# A nanobody against a chorismate mutase domain

The binder covered a mostly helical surface, interrupted by a short loop, on a chorismate mutase domain-containing protein from Fructilactobacillus lindneri. All structures and binding outcomes described here were computed, not measured.

Target sequence: MSELNAWRTQIDEIDEQLLTLLHQRFKIAQEIARYKQHHQLPILNQGREMEVLQHVNLATTDASEQEHLSSIYQKIMAETRQSETDKGE

Starting nanobody: QVQLQESGGGLVQAGGSLRLSCAASGTTDGILLMGWYRQAPGKEREFVAAIISSGYSRYADSVKGRFTISRDNAKNTVYLQMNSLKPEDTAVYYCAVQRLNGVTQKISRYWGQGTQVTVSS

Predicted structure:
């Protein structure tokens, strides 16, 4: 019982850090979107998103972890694009 | 959809060198990662090295400084230069590719049939 509570506390602490980093990432993405709008650049950069996924897959050697992290990052990037599209109207 | 053609395995004395090649063909758009794994008899398949299109690479600790991975992006071919070979490097070496399907957004892993590397003492 106490081990389970300790692990849940560790997860909660990790999640707080993860949310902080995601918030910062979305804020930087907003700055990039404003720059792209000012310079008339497209919102989607397929080359950059492929590069991000390449690094995600290089970061670990476990096939299952690579798949899960790739799926997570695909969602992060999809939500970021949707946020930029809503504001770029 | 991705076909992998491996070559370069063989028998070599300890301290020797071999160079493995793996050419990817078929549906090669969306390749995220190319790499090598190996499996010795009675052991689990283990990571050796991987490389992305920019040239950034990662190595297993057991091969750092002895093996060098490289790729030719135009030919979709990955290479493994294996120097200072040891009997412990004896294994079947498998080429692996991870590819993103741009339509379905699904990521798939493809394996070669493997090439035998045997290092004699």
């Amino acid at each position: 019982m106490s081990e389970l509570n300790a692990w849940r506390t560790q997860i909660d602490e990790i999640d707080e850090q993860l949310l902080t980093l995601l918030h910062q990432r979305f804020k930087i993405a907003q700055e990039i979107a404003r720059y792209k709008q000012h310079h008339q650049l497209p919102i989607l950069n397929q080359g950059r998103e492929m590069e991000v996924l390449q690094h995600v897959n290089l970061a670990t050697t476990d096939a299952s972890e690579q798949e899960h992290l790739s799926s997570i990052y695909q969602k992060i990037m999809a939500e970021t694009r949707q946020s930029e599209t809503d504001k770029g109207e | 959809q991705v076909q992998l053609q491996e070559s370069g395995g063989g028998l070599v004395q300890a301290g020797g060198s071999l160079r493995l090649s793996c050419a990817a063909s078929g549906t090669t758009d969306g390749i995220l990662l190319m790499g090598w794994y190996r499996q010795a008899p009675g052991k689990e398949r283990e990571f050796v090295a991987a490389i992305i299109s920019s040239g950034y690479s990662r190595y297993a600790d057991s091969v750092k400084g002895r093996f060098t991975i490289s790729r030719d992006n135009a030919k979709n071919t990955v290479y493994l230069q294996m120097n200072s070979l040891k009997p412990e490097d004896t294994a079947v070496y498998y080429c692996a590719v991870q590819r993103l399907n741009g339509v379905t957004q699904k990521i798939s892993r493809y394996w070669g049939q493997g090439t035998q590397v045997t290092v004699s003492s």

Residues are numbered sequentially along each chain, not by an antibody convention. The covered surface ran from target Met50 to Gln74 and mixed hydrophobic side chains with polar ones. Each variant was built from the current lead, initially the starting nanobody, and compared with it. Every change was in the binder, usually in one of its three binding loops, CDR1 to CDR3.

## Leu100Phe

Leu100, in CDR3, rested against target Met50. With phenylalanine introduced, the predicted verdict was essentially no change, and the lead was kept. The ring also reached target Leu53 and Gln74, but binder Gln105 lost its backbone hydrogen bond to Gln74, perhaps cancelling the gain.

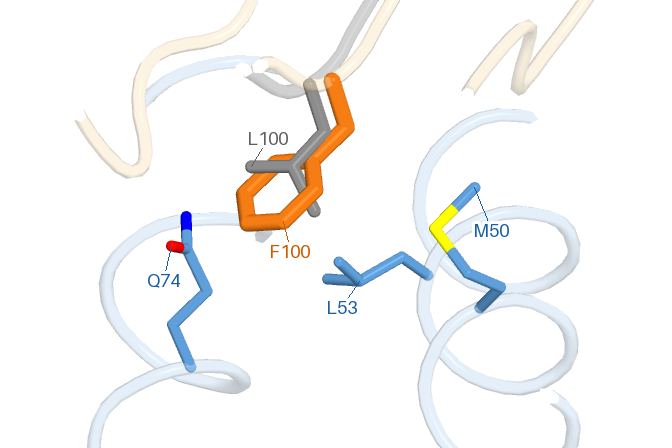
Leu100Phe with target Met50, Leu53 and Gln74; in close-ups the old side chain is gray, the new one orange and target residues blue. Dashes in these pictures mark polar contacts in a single prediction; some don't hold up in repeat predictions, and the text doesn't count them.

## Leu32Trp and Gln98Thr

Leu32, in CDR1, lay against target Met50, Leu53 and Gln54, while Gln98, in CDR3, hydrogen-bonded to target Asn57. For this pair, predicted binding was far lower, and no reliable arrangement of the complex emerged. Tryptophan may have been too bulky, or threonine too short to reach Asn57.

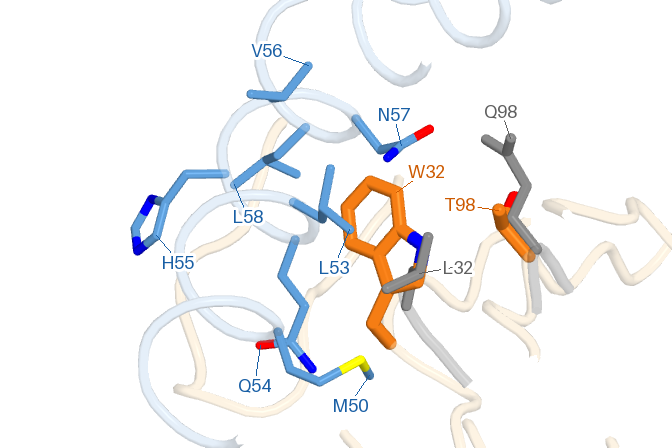
Leu32Trp and Gln98Thr, overlaid on the lead's pose, with target Met50 through Leu58.

## Ile51Phe

Ile51, in CDR2, only grazed target Leu58. For predicted binding, phenylalanine was very harmful, leaving the binder's placement uncertain. So slight a contact cannot explain this. Position 51 usually faces a nanobody's core, where a ring could have distorted the loop's support.

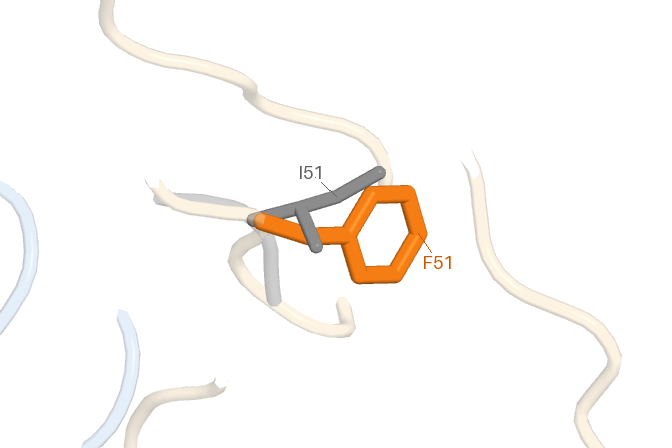
Ile51Phe, overlaid on the lead's pose, with no target residue near enough to draw.

## Ile31Leu and Ala50Glu

Ile31, in CDR1, brushed target Met50 and Gln54, and Ala50, in CDR2, brushed target Leu58. This variant was predicted to perform far worse than the current lead and had no dependable binding geometry. A charge beside hydrophobic Leu58 was a plausible cause, though the change at 31 may have contributed.

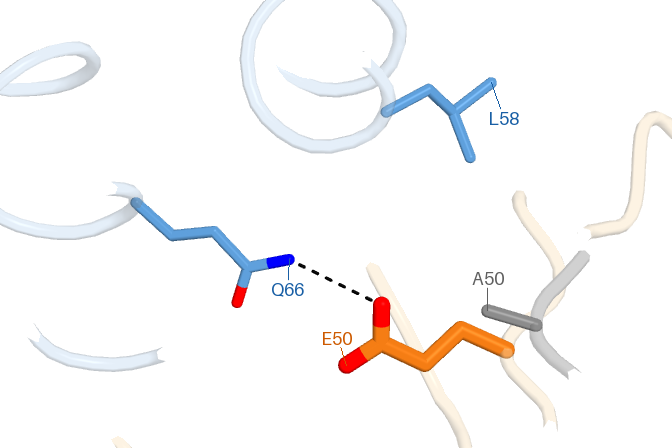
Ala50Glu with target Leu58 and Gln66.

## Leu32Ala and Ile52Phe

Leu32 covered target Met50, Leu53 and Gln54, and Ile52, in CDR2, covered target Gln54, His55 and Leu58. Applied to the current lead, the pair strongly disfavored modelled binding, and no trustworthy complex resulted. Alanine could have left a gap, or phenylalanine could have crowded the helix.

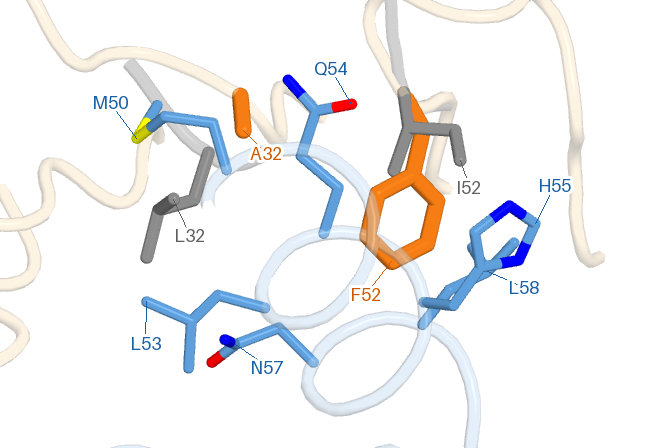
Ile52Phe and Leu32Ala, overlaid on the lead's pose, with target Met50, Leu53, Gln54, His55 and Leu58.

## Leu32Phe and Leu33Asn

These CDR1 neighbors lay along one helix, Leu32 on target Met50, Leu53 and Gln54, and Leu33 on target Asn57 and Leu58. With both replaced, the computed verdict was severe impairment, without a settled pose. The ring may have fitted poorly at 32, but its effect could not be separated from the asparagine's.

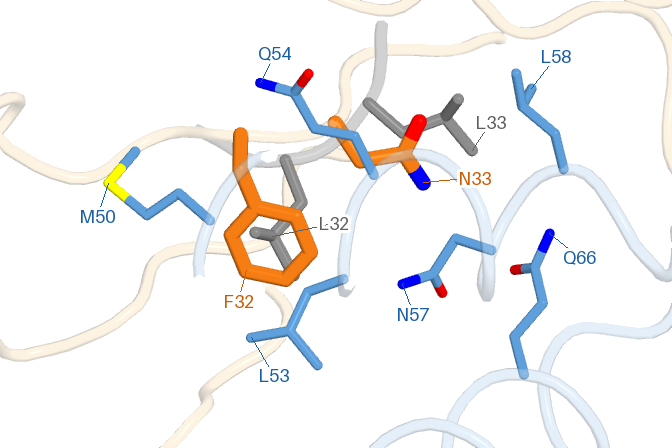
Leu32Phe and Leu33Asn with target Met50, Leu53, Gln54, Asn57 and Leu58.

## Lys106Arg

Lys106, in CDR3, had no persistent target contact. For Lys106Arg, predicted binding was about steady, so the lead stood. Arginine kept the charge and likewise found no lasting partner. Binder Ile107 newly touched target Ser70, without evident benefit.

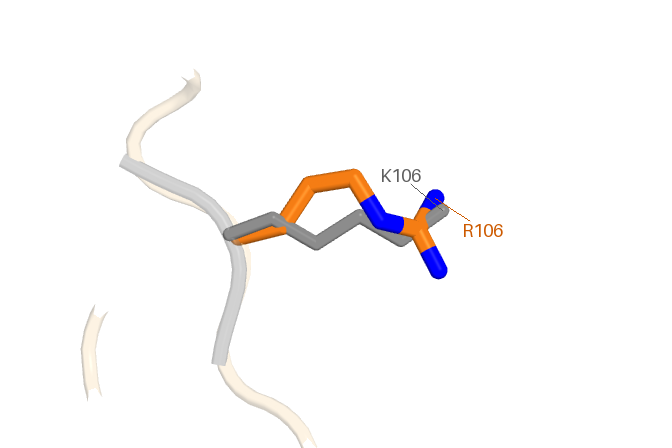
Lys106Arg, with no target residue near enough to draw.

## Gly30Leu and Lys106Arg

Gly30, in CDR1, scarcely met target Met50, and Lys106 had no regular partner. For predicted binding, the pair was beneficial, and it became the current lead. Leu30 settled against Met50, Arg106 formed a salt bridge with target Glu67, and binder Ile31 gained a backbone hydrogen bond to target Gln54, although binder Arg58 stopped packing on target Thr61. Since arginine alone had been neutral, replacing glycine apparently mattered, either by itself or together with it.

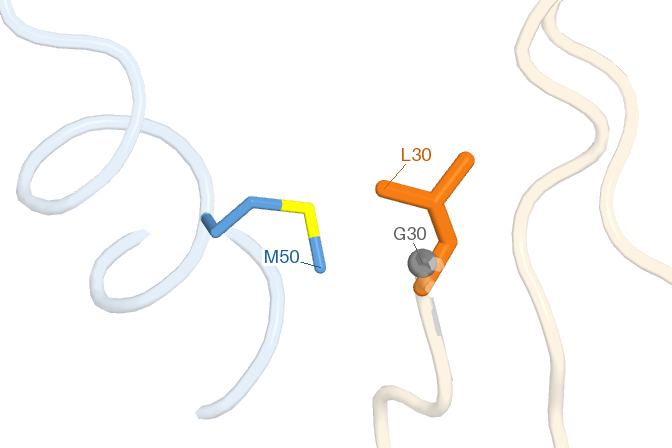
Gly30Leu with target Met50.

## Leu32His and Ile52Tyr

Leu32 and Ile52 sat on the target helix around Gln54, the former toward Met50 and the latter toward Leu58. The variant was expected to perform far worse than the current lead, and its position on the target was unresolved. Both changes put polar rings in place of branched aliphatic groups, which probably spoiled the fit at one site or both.

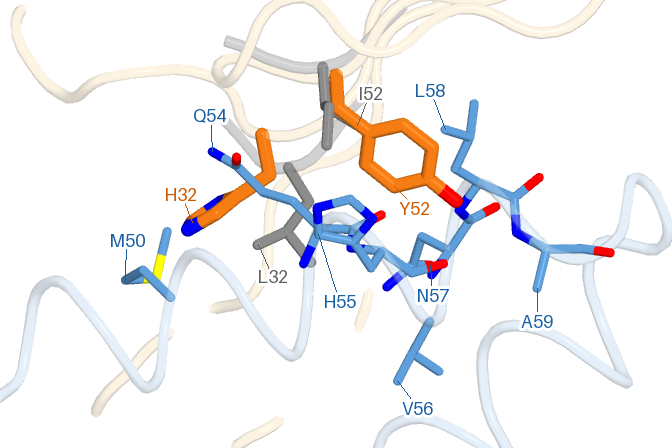
Ile52Tyr and Leu32His, overlaid on the lead's pose, with target Met50, Gln54, His55 and Leu58.

## Leu33Glu and Tyr56Asn

Leu33 contacted target Asn57 and Leu58, and Tyr56, in CDR2, leaned on target His55. Applied to the current lead, these changes greatly disfavored predicted binding and gave no credible pose. Burying a charge near Leu58 or removing the ring from His55 could each have been costly.

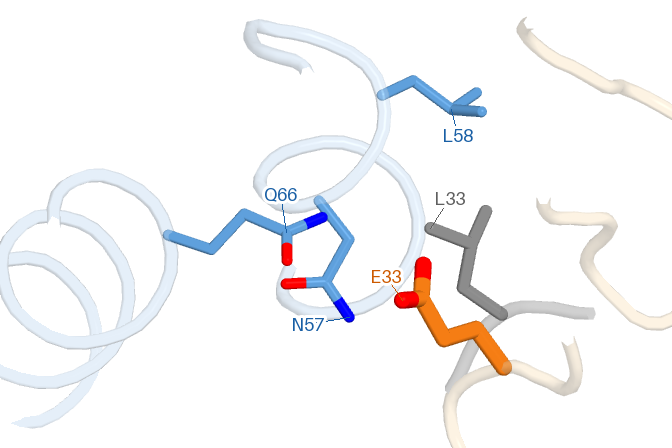
Leu33Glu with target Asn57, Leu58 and Gln66.

## Val103Gly and Gln105Lys

In CDR3, Val103 had no lasting target contact, while Gln105 hydrogen-bonded to target Gln74. With both changes introduced, the predicted verdict was improvement, and this variant became the current lead. Gly103 stayed clear of the target, Lys105 bonded to Gln74 through its backbone, and binder Arg58 lost a hydrogen bond to the backbone of target Leu58. These contacts did not explain the gain. Glycine may have eased the loop's turn, or lysine suited nearby acidic residues.

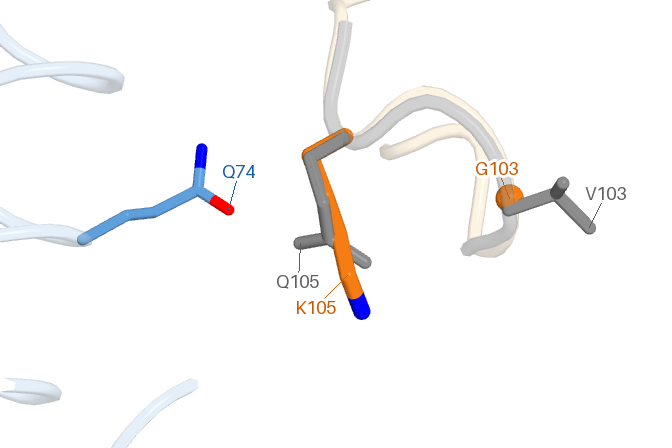
Gln105Lys and Val103Gly with target Gln74.

## Leu32Ser and Ala50Val

Leu32 now lay on target Met50 and Leu53, and Ala50 skimmed target Leu58. For this pair, computed binding was much lower. Ser32 touched only target Gln54, while Val50 pressed on Leu58. Binder Leu100 and Lys105 picked up Met50, but Leu30 lost it, Ile31 lost its bond to Gln54 and Leu33 left Leu58. Either change might have dislodged CDR1.

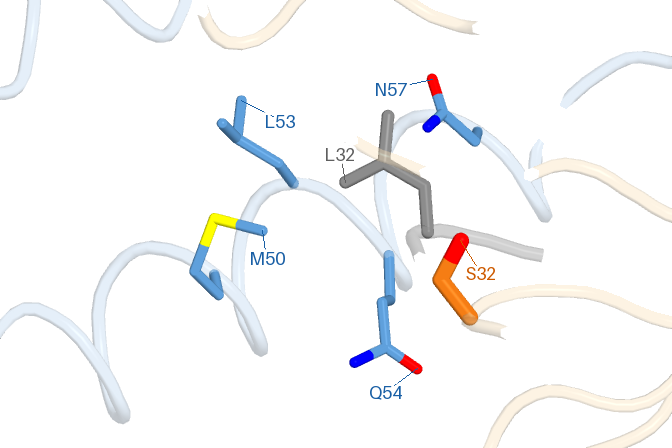
Leu32Ser with target Met50, Leu53, Gln54 and Asn57.

## Leu30Asp

Leu30 rested on target Met50. For predicted binding, aspartate was inconsequential, and leucine was retained. Asp30 still touched Met50, suggesting that this position tolerated charge and that the earlier gain had not depended on leucine's hydrophobicity.

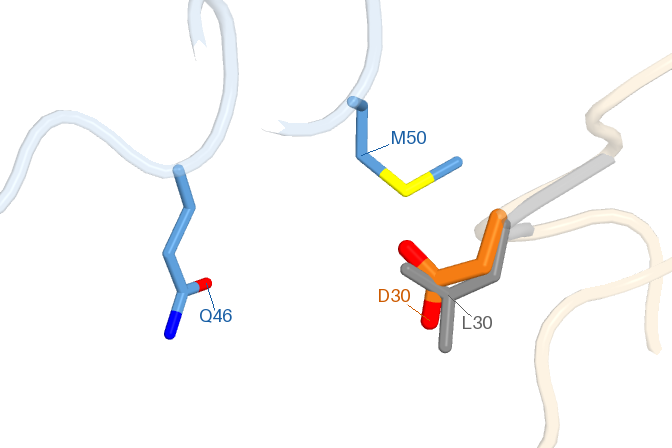
Leu30Asp with target Gln46 and Met50.

## Ile51Arg and Arg109Lys

Ile51 barely reached target Leu58. Arg109, in CDR3, lay on target Ala63 and hydrogen-bonded to its backbone and to target Gln66. The variant was predicted to perform far below the current lead, with no convincing placement. Arginine may have disrupted the core at 51, and lysine could not easily have reproduced the branching hydrogen bonds at 109.

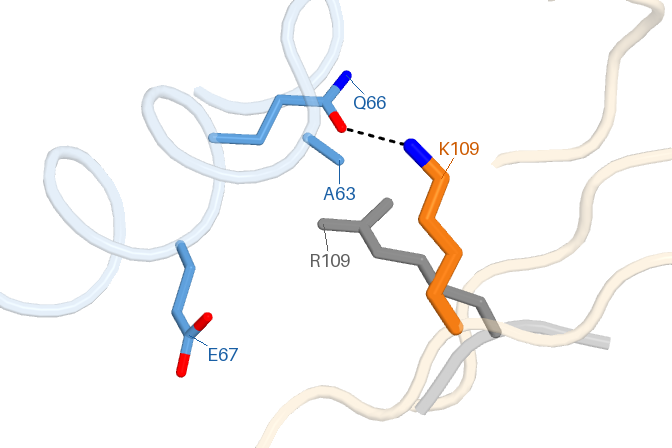
Arg109Lys with target Ala63, Gln66 and Glu67.

## Leu32Glu and Ile107Leu

Leu32 covered target Met50 and Leu53. Ile107, in CDR3, lay against target Gln66 and Glu67, with a backbone hydrogen bond to the latter. Together the changes strongly disfavored modelled binding. Glu32 shifted to target Gln54, and Leu107 to target Asn57 and Gln66. Binder Leu100 gained Met50 and Leu53, but Leu30, Ile31 and Arg58 each lost a contact, suggesting a wider rearrangement that neither change could be blamed for alone.

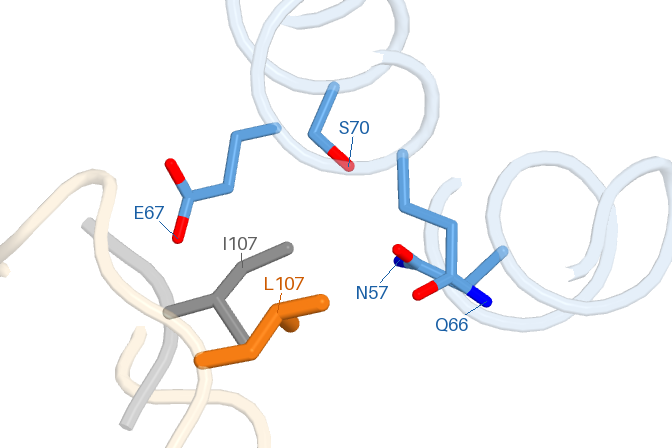
Ile107Leu with target Asn57, Gln66, Glu67 and Ser70.

## Ile107Phe

Ile107 engaged target Gln66 and Glu67. With phenylalanine introduced, the predicted verdict was a large impairment. The ring moved to target Ser70 and Gln74. Binder Tyr37 gained a hydrogen bond to the backbone of target Thr61, but Gln98, Lys105 and Arg106 lost contacts with target Gln66, Gln74 and Glu67, respectively. The differently shaped side chain seemed to pull CDR3 out of register.

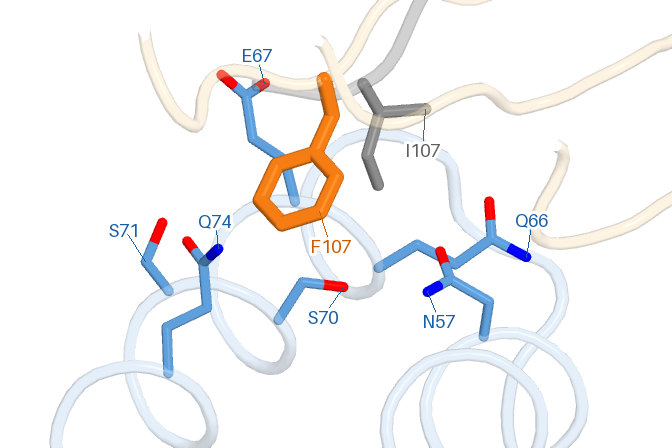
Ile107Phe with target Gln66, Glu67, Ser70 and Gln74.

## Leu33Ser

Leu33 packed against target Asn57 and Leu58. For Leu33Ser, predicted binding was higher, and the variant became the current lead. Ser33 hydrogen-bonded to Asn57, and binder Leu32 gained contact with target Gln54 and Asn57. The small hydroxyl side chain probably satisfied the amide while letting CDR1 sit closer. The longer asparagine and glutamate had only been tried alongside other changes.

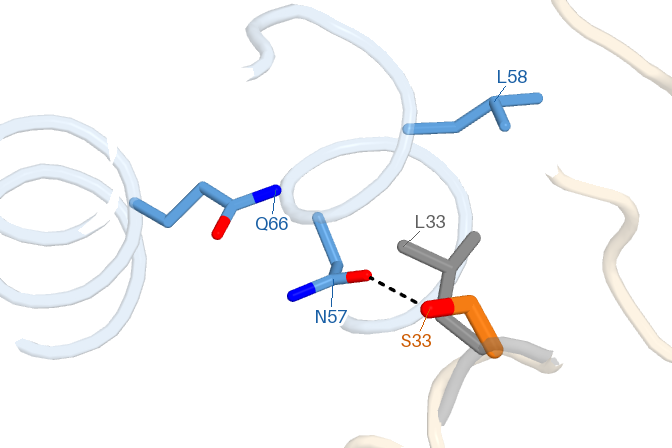
Leu33Ser with target Asn57, Leu58 and Gln66.

## Leu32Asn and Leu100Val

Leu32 now spanned target Leu53, Gln54 and Asn57, while Leu100 lightly touched target Met50, Leu53, Ser70 and Gln74. For predicted binding, the pair was very harmful, and no clear pose remained. Asparagine approximates leucine's size without its hydrophobicity, a likely drawback beside Leu53, although valine may have shared the blame.

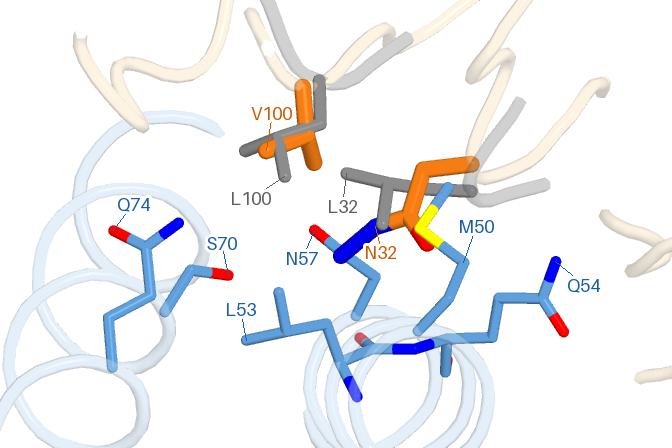
Leu32Asn and Leu100Val with target Met50, Leu53, Gln54, Asn57, Ser70 and Gln74.

## Ile51Ala and Ser57Ile

Both CDR2 residues made only glancing contact with target Leu58. The variant was computed to perform far worse than the current lead and could not be placed reliably. Interface contacts offered little explanation. Alanine may have left a cavity beneath the loop, or isoleucine may have altered its shape.

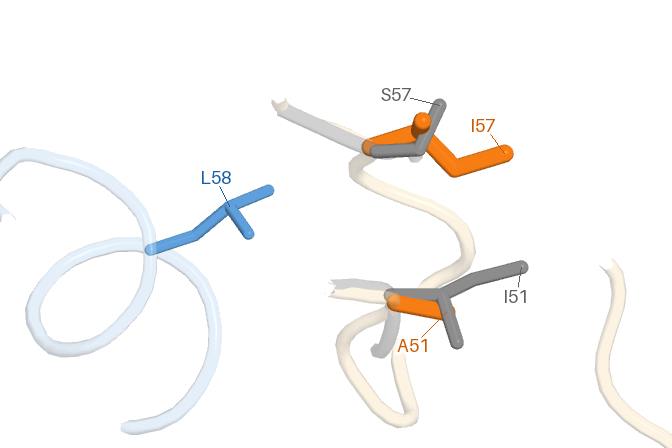
Ile51Ala and Ser57Ile, overlaid on the lead's pose, with target Leu58.

## The resulting design

The best design overall carried Gly30Leu, Leu33Ser, Val103Gly, Gln105Lys and Lys106Arg. It was predicted to bind far better than the starting nanobody, with moderate confidence in the modelled interface.

Final nanobody: QVQLQESGGGLVQAGGSLRLSCAASGTTDLILSMGWYRQAPGKEREFVAAIISSGYSRYADSVKGRFTISRDNAKNTVYLQMNSLKPEDTAVYYCAVQRLNGGTKRISRYWGQGTQVTVSS

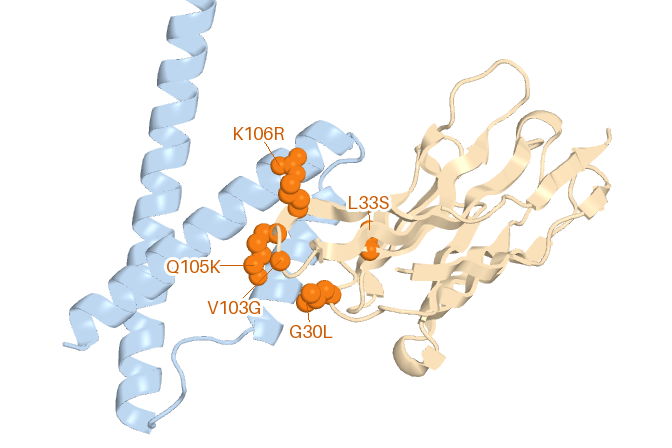
The final complex, with the target pale blue, the binder pale orange and side chains that differ from the start as orange spheres.

## What the target asked of a binder

Along the target helix from Met50 to Leu58, the predictions favored leucine at binder position 32 and a small hydrogen-bonding serine at 33, facing target Asn57. Every replacement of Leu32 fared badly, though always with a second change. Position 30 accepted leucine or aspartate. In CDR2, Ile52, Ser53, Tyr56 and Arg58 covered target Gln54 to Ala59, and Ile51 seemed necessary as internal support.

On the target's Ala63 to Gln74 stretch, the predictions favored isoleucine at binder position 107, surrounded by polar partners: Gln98 for target Asn57 and Gln66, Arg109 for Ala63 and Gln66, Arg106 for Glu67, and the backbone of Lys105 for Gln74. They argued most directly against phenylalanine at 51 or 107 and, less conclusively, against rings at 52, larger residues at 50 and glutamate near target Leu53 or Leu58.